The antibody Fv covered a surface of a bacterial heme-binding protein where helices, strands and loops placed charged side chains alongside hydrophobic patches. All structures and binding changes were computed, and none was checked by measurement.

Target sequence: MKTKQVITLDDAKRVAAAARAEAAGNHWDVVIAIVDEGGHLKYFEREDAMIGSIEVAIAKAKSALLFRRPSKLWEDKVVAGNSGCLSMPGVLATEGGLPLIIGDDVVGAIGVSGVKSSEDGQVAAAGAKAL

Starting Fv: VH: QVQLQQSGPGLVKPSGTLSLTCAVSGAKHFPFSHWSWVRQSPGRGLEWIGGIYIDIDKNYSPSLKSRVTMSVDQPKNQFSLHLTSVTAADTAVYYCARGLMFKSYWGQGTLVTVSS VL: DIQLTQSPSSLSVSVGDRVTITCRASQAIDKRLAWYQQKPGKAPKLLLYAASLAQSGVPSRFSGSGSGTDFTLTISSLQPEDFATYYCQHISGDRFFGGGTKVEIK

The two are predicted to dock like this:
């Protein structure tokens, strides 16, 4: 059997705090969701972001974990006219989902929703950097 | 740490094929990154040649797409560039690059001269 | 294709100066822009991602702003090690670079 690192709640809190700080500094209301290495919700917060952003943020995180890549990849493919990826289970083709990476290992993912997709991505990036 | 080591001939004859290889060490998530080739002609700026997300997407610069191919040898952890029908205008320093989120890893650069 | 126009193409400046470099996209790219620093004979180094997010180890004097089409890289107080060429890059499926801005000693 192999040993692997797993994200802790304290790790998730640190990531979320950095993401929240980036959103607050821009006066953005967002949902921040973090999933563990199995794709299960580890951390969630929402101030005054619209309720439609709840499931979107979670789905962005799950997509980034499932495919071990930013959800932005799928948005870029759709914008380029290649929409076939939308039929793949678990794809969320909107920027704002990022893998959480230690060394070469994906240990979880963050998802952010509430503003423009590139702004969601900026918030998610600020959080992921803090890991 | 991820390290990118470039190899390939530094001199190519006109109308020949420029072939470069980027060997990657320290990375076990090879297909999860964006891999790209970038070149820089003497005294000029950076020019994106193309890039790949393995098994998902390949994008080539429109001005080069008819002459460029990129490939991955996963067992060897290598990323290759092939540019056909080269001219003196293709003389440049060629870089391979790996983007993983906000991290950017670059090879050392390879000067390729196209000369008869 | 999205074209990036950097200005100025070169700057002659002194240590301690505030440096401002602009990058204009031919169409809206929102926050999808990176900034790079390149010293002679070296590979480019990523400074900023998502228009404004600094990489680890990038000094706080480097900052970025902008969204949509107009972007700015600012060095608040230029240091000797900051003399280099700076490039913006659109980060999408296509990853075109701007023409570069050479920052050199006055």
């Amino acid at each position: 059997m192999k040993t692997k690192q797993v994200i802790t709640l304290d790790d998730a809190k640190r990531v979320a705090a950095a993401a929240r700080a980036e959103a607050a500094g821009n006066h953005w209301d967002v949902v921040i969701a973090i999933v563990d290495e199995g794709g299960h919700l580890k951390y969630f917060e929402r101030e005054d972001a619209m309720i439609g952003s709840i499931e979107v943020a979670i789905a962005k995180a799950k997509s980034a974990l499932l495919f071990r890549r930013p959800s932005k990849l799928w948005e870029d493919k759709v914008v380029a006219g290649n929409s076939g990826c939308l039929s793949m289970p678990g794809v969320l083709a909107t920027e704002g989902g990022l893998p959480l990476i230690i060394g070469d290992d994906v240990v979880g993912a963050i998802g952010v929703s509430g503003v423009k997709s590139s702004e969601d991505g900026q918030v998610a990036a600020a959080g992921a950097k803090a890991l | 740490q991820v390290q990118l080591q470039q190899s390939g001939p530094g001199l190519v004859k006109p109308s020949g094929t420029l072939s470069l290889t980027c060997a990657v060490s320290g990375a076990k998530h090879f297909p999860f990154s964006h891999w790209s080739w970038v070149r820089q002609s003497p005294g000029r700026g950076l020019e994106w040649i193309g890039g790949i997300y393995i098994d998902i997407d390949k994008n080539y610069s429109p001005s080069l797409k008819s002459r460029v191919t990129m490939s991955v040898d996963q067992p060897k952890n290598q990323f290759s560039l092939h540019l056909t029908s080269v001219t003196a205008a293709d003389t440049a320093v060629y870089y391979c690059a790996r983007g993983l989120m906000f991290k950017s890893y670059w090879g050392q650069g390879t000067l390729v001269t196209v000369s008869s | 294709d999205i074209q990036l126009t950097q200005s100025p193409s070169s700057l002659s400046v002194s240590v301690g100066d505030r440096v401002t470099i602009t990058c204009r996209a031919s169409q809206a790219i929102d926050k999808r822009l990176a900034w790079y620093q390149q010293k002679p004979g070296k590979a480019p180094k990523l400074l900023l991602y998502a228009a404004s997010l600094a990489q680890s180890g990038v000094p706080s004097r480097f900052s970025g702003s902008g969204s949509g089409t107009d972007f700015t890289l600012t060095i608040s107080s230029l240091q000797p090690e900051d003399f280099a060429t700076y490039y913006c890059q659109h980060i999408s499926g296509d990853r075109f670079f701007g023409g570069g801005t050479k920052v050199e000693i006055k």

Numbering ran sequentially along each chain. Binder residues are marked VH or VL, and unmarked residues belong to the target. Each variant was compared with the template, the best design up to that point.

The first variant had lysine in place of VL Arg32 (CDR-L1) and threonine in place of VL Ser92 (CDR-L3). The arginine had formed salt bridges with Glu75 and Glu95, hydrogen-bonded to Ser117, and lain against Ser118 and the like-charged Lys72. The serine had hydrogen-bonded to Asp76. The predicted grip on the target loosened sharply. No reliable pose emerged, so the failure of this chemically conservative pair could not be traced to either substitution.

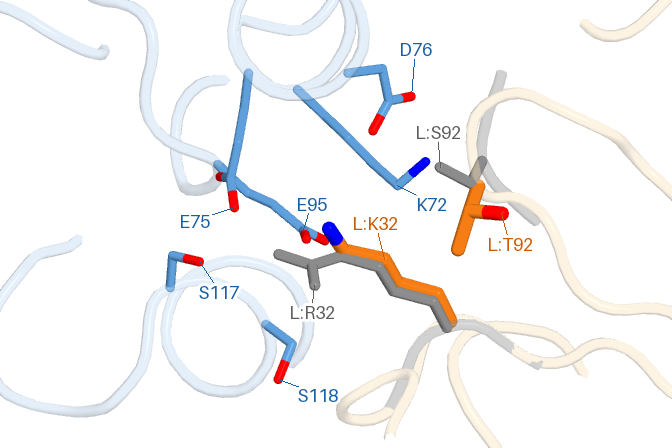
Lysine in place of VL Arg32 and threonine in place of VL Ser92, overlaid on the template pose near Lys72, Glu75, Asp76 and Glu95, with old side chains gray, new ones orange and target residues blue. Dashes in these pictures mark polar contacts in a single prediction; the text counts only contacts that most of the models share.

Leucine was next put in place of VH Pro31 (CDR-H1), whose backbone had hydrogen-bonded to Arg69. The computed outcome was a gain in binding, and this variant became the template. The backbone bond persisted, and VH Asp57 gained contact with Leu73. Removing proline's constraint may have let the loop settle more comfortably.

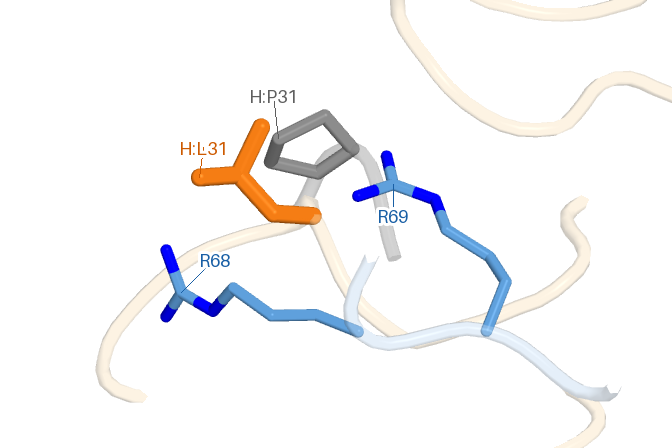
Leucine in place of VH Pro31, beside Arg68 and Arg69.

Tyrosine was introduced in place of both VL Arg32, with its salt bridges, and VL Ala50 (CDR-L2), which had rested against Gln122. For predicted binding, the pair was beneficial and was carried forward. Both tyrosines hydrogen-bonded to Glu95. VL Tyr32 also lay against Lys72 and Ser118, while VL Tyr50 covered Gly121, Gln122 and Ala125. VL Asp30 gained a salt bridge with Lys116, although VH Leu31 lost its backbone bond. Relief of repulsion near Lys72 and fuller coverage of the helix probably helped, but the individual contributions were not separated.

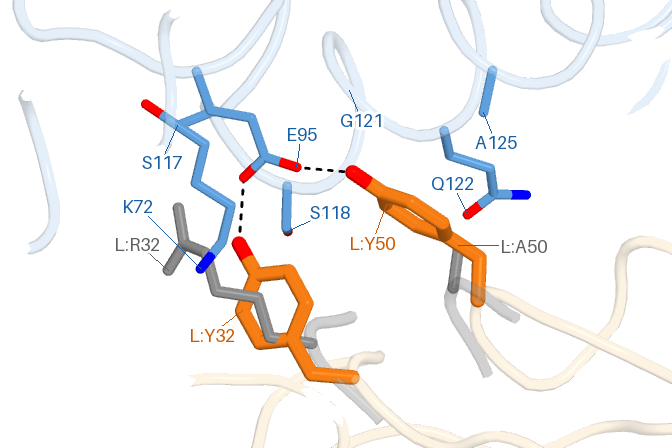
Tyrosine in place of VL Arg32 and VL Ala50, with Lys72, Glu95, Ser118, Gly121, Gln122 and Ala125.

Aspartate was tested in place of VH Tyr53 (CDR-H2), which had leaned on Leu73. Predicted affinity stayed about the same, and the template was kept. The aspartate made no lasting contact, and VH Ile56 lost its hold on Trp74 and Lys77, while VH Phe102 reached Ala128. The ring's contact with Leu73 therefore seemed dispensable.

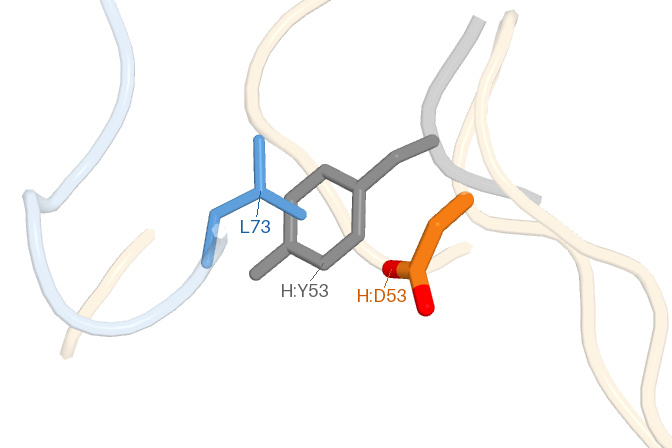
Aspartate in place of VH Tyr53, near Leu73.

Another variant combined glutamate in place of VH His29, histidine in place of VL Leu53 and tryptophan in place of VL Ser92. In the template, VH His29 had hydrogen-bonded to the Asp104 backbone, VL Leu53 had covered Ala125 and Ala126, and VL Ser92 had hydrogen-bonded to Lys72. Under this variant, the modelled interaction was strongly disfavoured. VH Glu29 formed a salt bridge with Arg68, VL His53 hydrogen-bonded to Glu22, and VL Trp92 met Pro70, Lys72 and Leu73. These contacts may not have repaid the loss of hydrophobic cover on the alanines and of the salt bridge to Lys116.

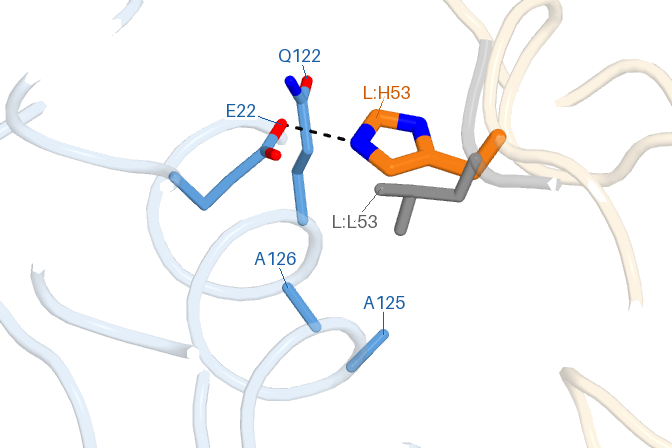
Histidine in place of VL Leu53, with Glu22, Gln122, Ala125 and Ala126.

In CDR-H2, tyrosine was put in place of VH Ile56 and glutamate in place of VH Asp57. The isoleucine had contacted Arg69, Leu73 and Trp74 and made a backbone hydrogen bond to Lys77, which the aspartate only grazed. The predicted grip neither tightened nor loosened appreciably, so the template stood. The tyrosine lay against Leu73 and Lys77, and the glutamate remained marginal, suggesting a tolerant part of the interface.

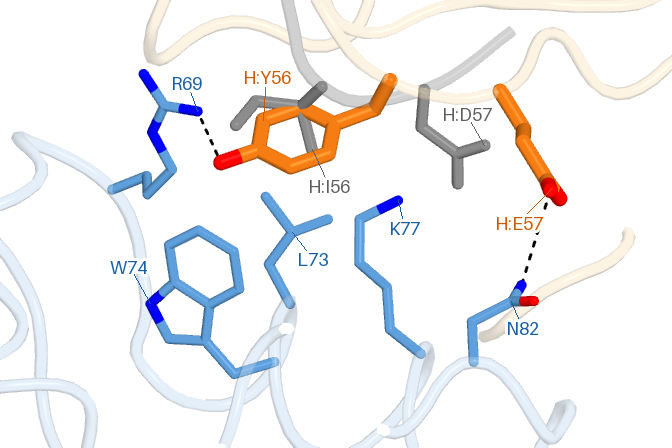
Tyrosine in place of VH Ile56 and glutamate in place of VH Asp57, near Arg69, Leu73, Trp74 and Lys77.

The next variant carried glutamine in place of VH Leu31, tyrosine in place of VL Asp30 and arginine in place of VL Lys31. The leucine had touched Arg69, the aspartate had bonded to Lys116 and Ser118, and the lysine had hydrogen-bonded to Gln122. The predicted outcome was a loss of binding. VH Gln31 made a backbone bond to Arg69 and VL Arg31 paired with Glu95, but VL Tyr30 only brushed Ser118. The lost aspartate bonds, or the withdrawal of VH Phe32 from Ile101, Asp104 and Val106, may have contributed.

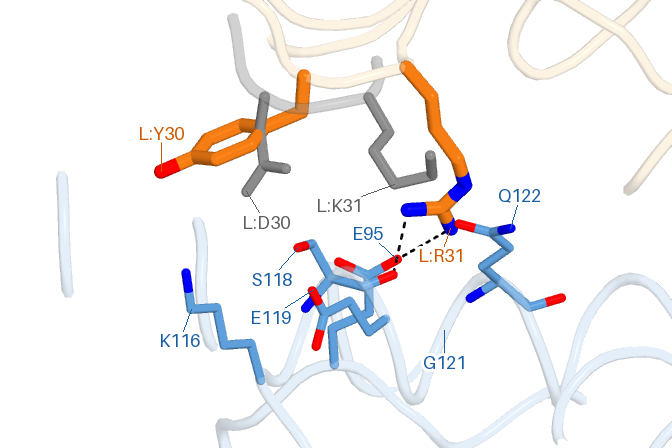
Tyrosine in place of VL Asp30 and arginine in place of VL Lys31, with Glu95, Lys116, Ser118 and Gln122.

Tryptophan was tried in place of VL Tyr50, which had hydrogen-bonded to Glu95 and covered Gly121, Gln122 and Ala125. For computed binding, the substitution was harmful. The indole retained only Gly121 and Ala125, and VL Lys31 shifted from Gln122 to Glu95. Tyrosine probably suited this site because its smaller ring fitted the helix while its hydroxyl reached the carboxylate.

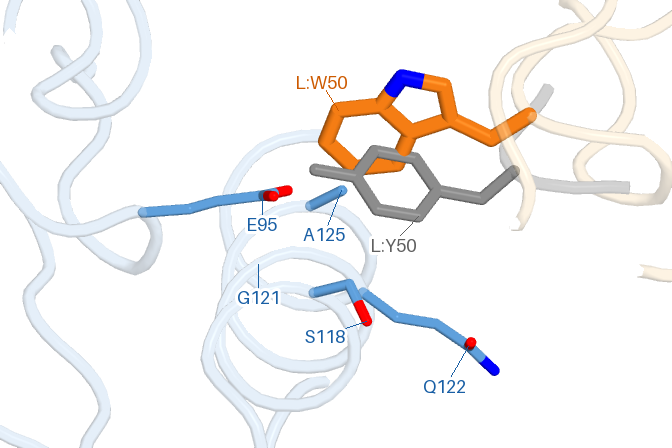
Tryptophan in place of VL Tyr50, with Glu95, Gly121, Gln122 and Ala125.

Leucine was then put in place of VL Ser52 (CDR-L2), which had made only slight contact with Gln122. Predicted affinity went down. The leucine skimmed Glu22 and Gln122, and neighbouring VL Leu53 lost Ala126. A larger nonpolar group apparently gained little between these polar residues and disturbed the adjacent packing.

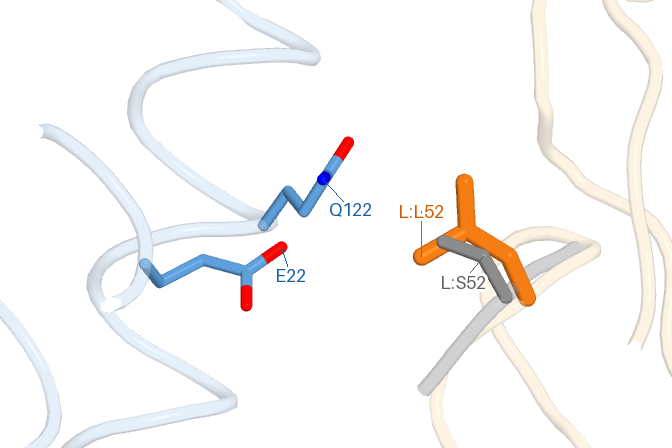
Leucine in place of VL Ser52, near Glu22 and Gln122.

A further variant had glutamine in place of VH Met101 (CDR-H3), asparagine in place of VL Lys31 and lysine in place of VL Gly93. The methionine had lain against Pro99 and Ile101, the lysine had bonded to Gln122, and the glycine had made no persistent contact. Under this variant, the predicted interaction was favoured, and it became the template. VH Gln101 hydrogen-bonded to the Pro99 backbone, and VL Asn31 bonded to both the Ser118 backbone and Gln122. VL Ser52 also bonded to Gln122, whereas VL Lys93 stayed clear of the target. The amides plausibly helped by satisfying exposed backbone groups, though none of the substitutions was tested alone.

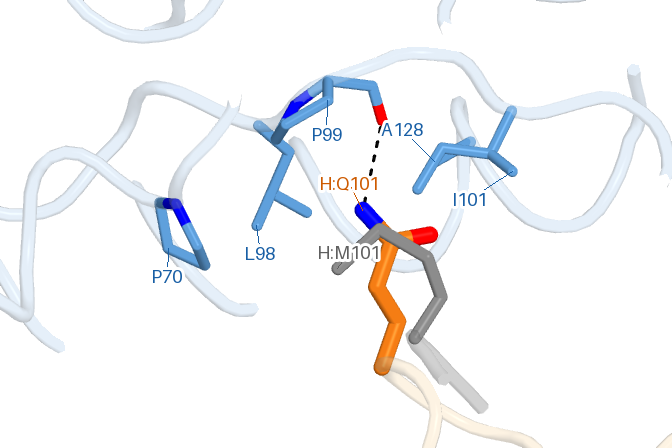
Glutamine in place of VH Met101, with Leu98, Pro99 and Ile101.

Serine was tested in place of VH Phe32 (CDR-H1), which had contacted Arg68, Ile101 and Val106. The modelled grip was essentially unchanged, and the template was retained. The serine touched Arg69, while VH His29 took up Arg68 and VH Leu100 took up Ile101. These residues may have compensated for the missing ring.

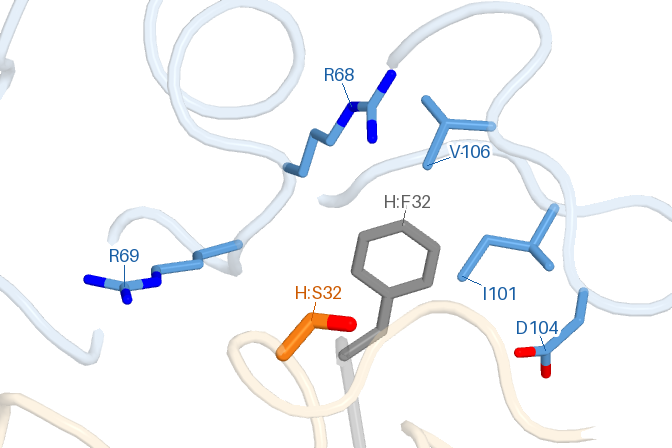
Serine in place of VH Phe32, with Arg68, Arg69, Ile101 and Val106.

Arginine in place of VH Lys28 was combined with leucine in place of VL Ser52 and tyrosine in place of VL Leu53. The lysine had engaged Asp104 and Asp105, the serine had bonded to Gln122, and VL Leu53 had contacted Glu22, Gln122, Ala125 and Ala126. The computed outcome was a large loss of binding. The arginine preserved the lysine's contacts, but VL Leu52 made none. VL Tyr53 hydrogen-bonded to Glu22 and Gln122 while leaving the alanines, and VL Asn31 lost Ser118. CDR-L2 was the likelier source of the loss, consistent with the earlier result for VL Leu52 alone.

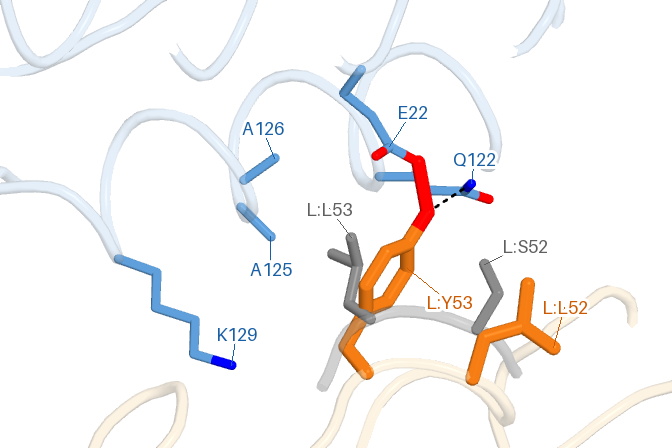
Leucine in place of VL Ser52 and tyrosine in place of VL Leu53, with Glu22, Gln122, Ala125 and Ala126.

Within the same loop, isoleucine was put in place of VL Ser52, arginine in place of VL Leu53 and tryptophan in place of VL Ala54. Besides the serine's bond and the leucine's helix contacts, this stretch had supplied a backbone hydrogen bond from the alanine to Lys129. For predicted binding, the combination was very harmful. The arginine formed a salt bridge with Glu22 but left the alanines, and the isoleucine and tryptophan scarcely reached Gln122 and Lys129, respectively. The bulkier loop probably could not sit closely against the helix.

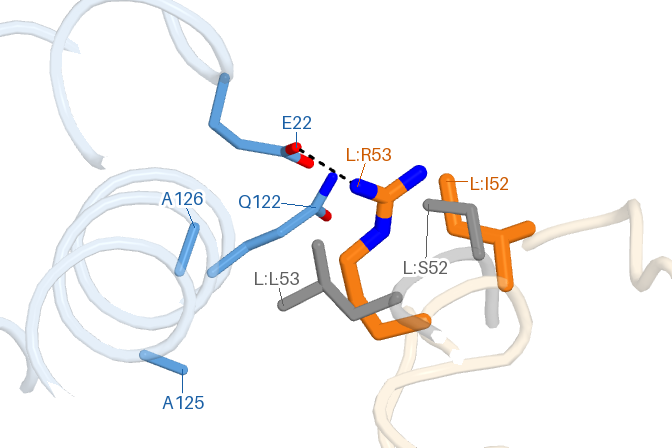
Isoleucine in place of VL Ser52 and arginine in place of VL Leu53, with Glu22, Gln122, Ala125 and Ala126.

Proline in place of VH Phe102 (CDR-H3) was paired with leucine in place of VL Asp30. The old residues had rested against Lys129 and Ser118, respectively. Predicted affinity fell steeply. The complex could not be modelled with confidence, so contacts offered no explanation. Proline may have distorted CDR-H3, but its effect was not isolated.

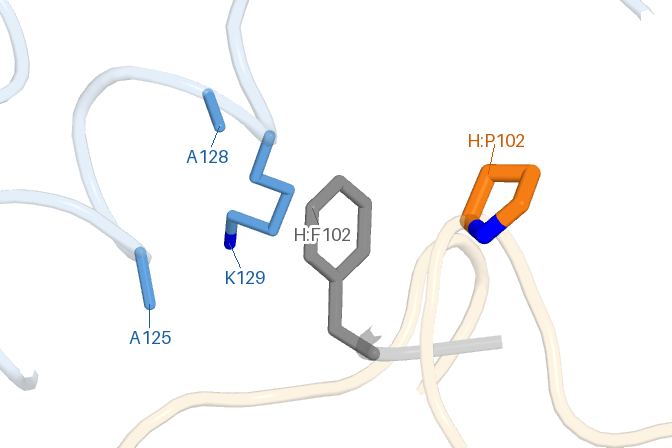
Proline in place of VH Phe102, overlaid on the template pose near Ala125, Ala128 and Lys129.

Arginine was introduced in place of VH Tyr53, which had touched Leu73, together with phenylalanine in place of VL Ser52, which had bonded to Gln122. Under this variant, the computed interaction was disfavoured. The arginine gained a salt bridge with Asp76, but the phenylalanine only grazed Glu22 and Gln122, and VH His29 and VH Arg98 lost their bonds to Asp104. The result fitted the poor showing of other large hydrophobic residues at VL position 52, although the arginine may have shared responsibility.

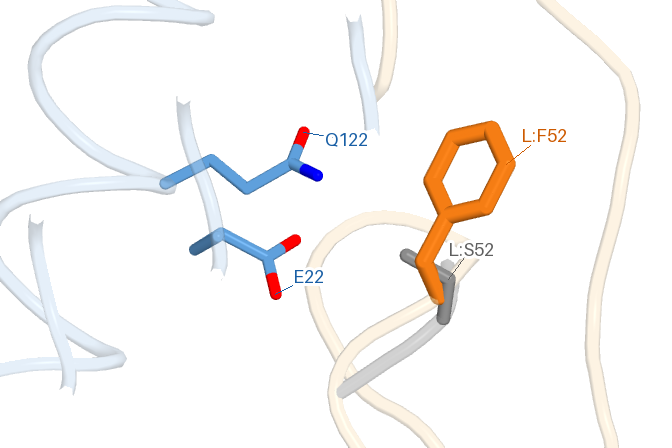
Phenylalanine in place of VL Ser52, near Glu22 and Gln122.

The best design overall carried VH Leu31 and Gln101 with VL Asn31, Tyr32, Tyr50 and Lys93. Its interface was modelled with confidence, and its predicted binding was far better than that of the starting Fv.

Final Fv: VH: QVQLQQSGPGLVKPSGTLSLTCAVSGAKHFLFSHWSWVRQSPGRGLEWIGGIYIDIDKNYSPSLKSRVTMSVDQPKNQFSLHLTSVTAADTAVYYCARGLQFKSYWGQGTLVTVSS VL: DIQLTQSPSSLSVSVGDRVTITCRASQAIDNYLAWYQQKPGKAPKLLLYYASLAQSGVPSRFSGSGSGTDFTLTISSLQPEDFATYYCQHISKDRFFGGGTKVEIK

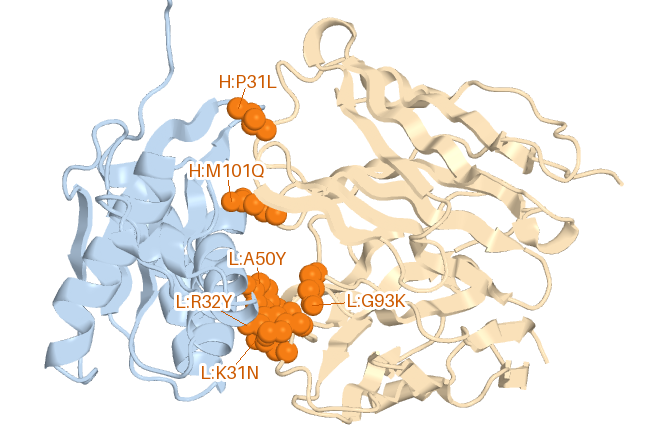
The whole final complex, with the target pale blue, the binder pale orange and side chains that differ from the start as orange spheres.

The predictions favoured a close VL fit against Glu95 and the helix running from Ser118 to Lys129. This meant tyrosines at VL positions 32 and 50 to bond with Glu95, an amide at 31, a small polar residue at 52 beside Gln122, and leucine at 53 over Ala125 and Ala126. On VH, the favoured design had leucine at 31, an amide at 101 facing the Pro99 backbone and phenylalanine at 102 against Lys129. Its VH Lys28, His29 and Arg98 engaged the acidic Asp104 and Asp105, while VH positions 32, 53, 56 and 57 appeared tolerant. The predictions argued against tryptophan at VL position 50, hydrophobic bulk at 52 and, from combined substitutions only, trading the hydrophobic cover of VL Leu53 for polar bonds to Glu22.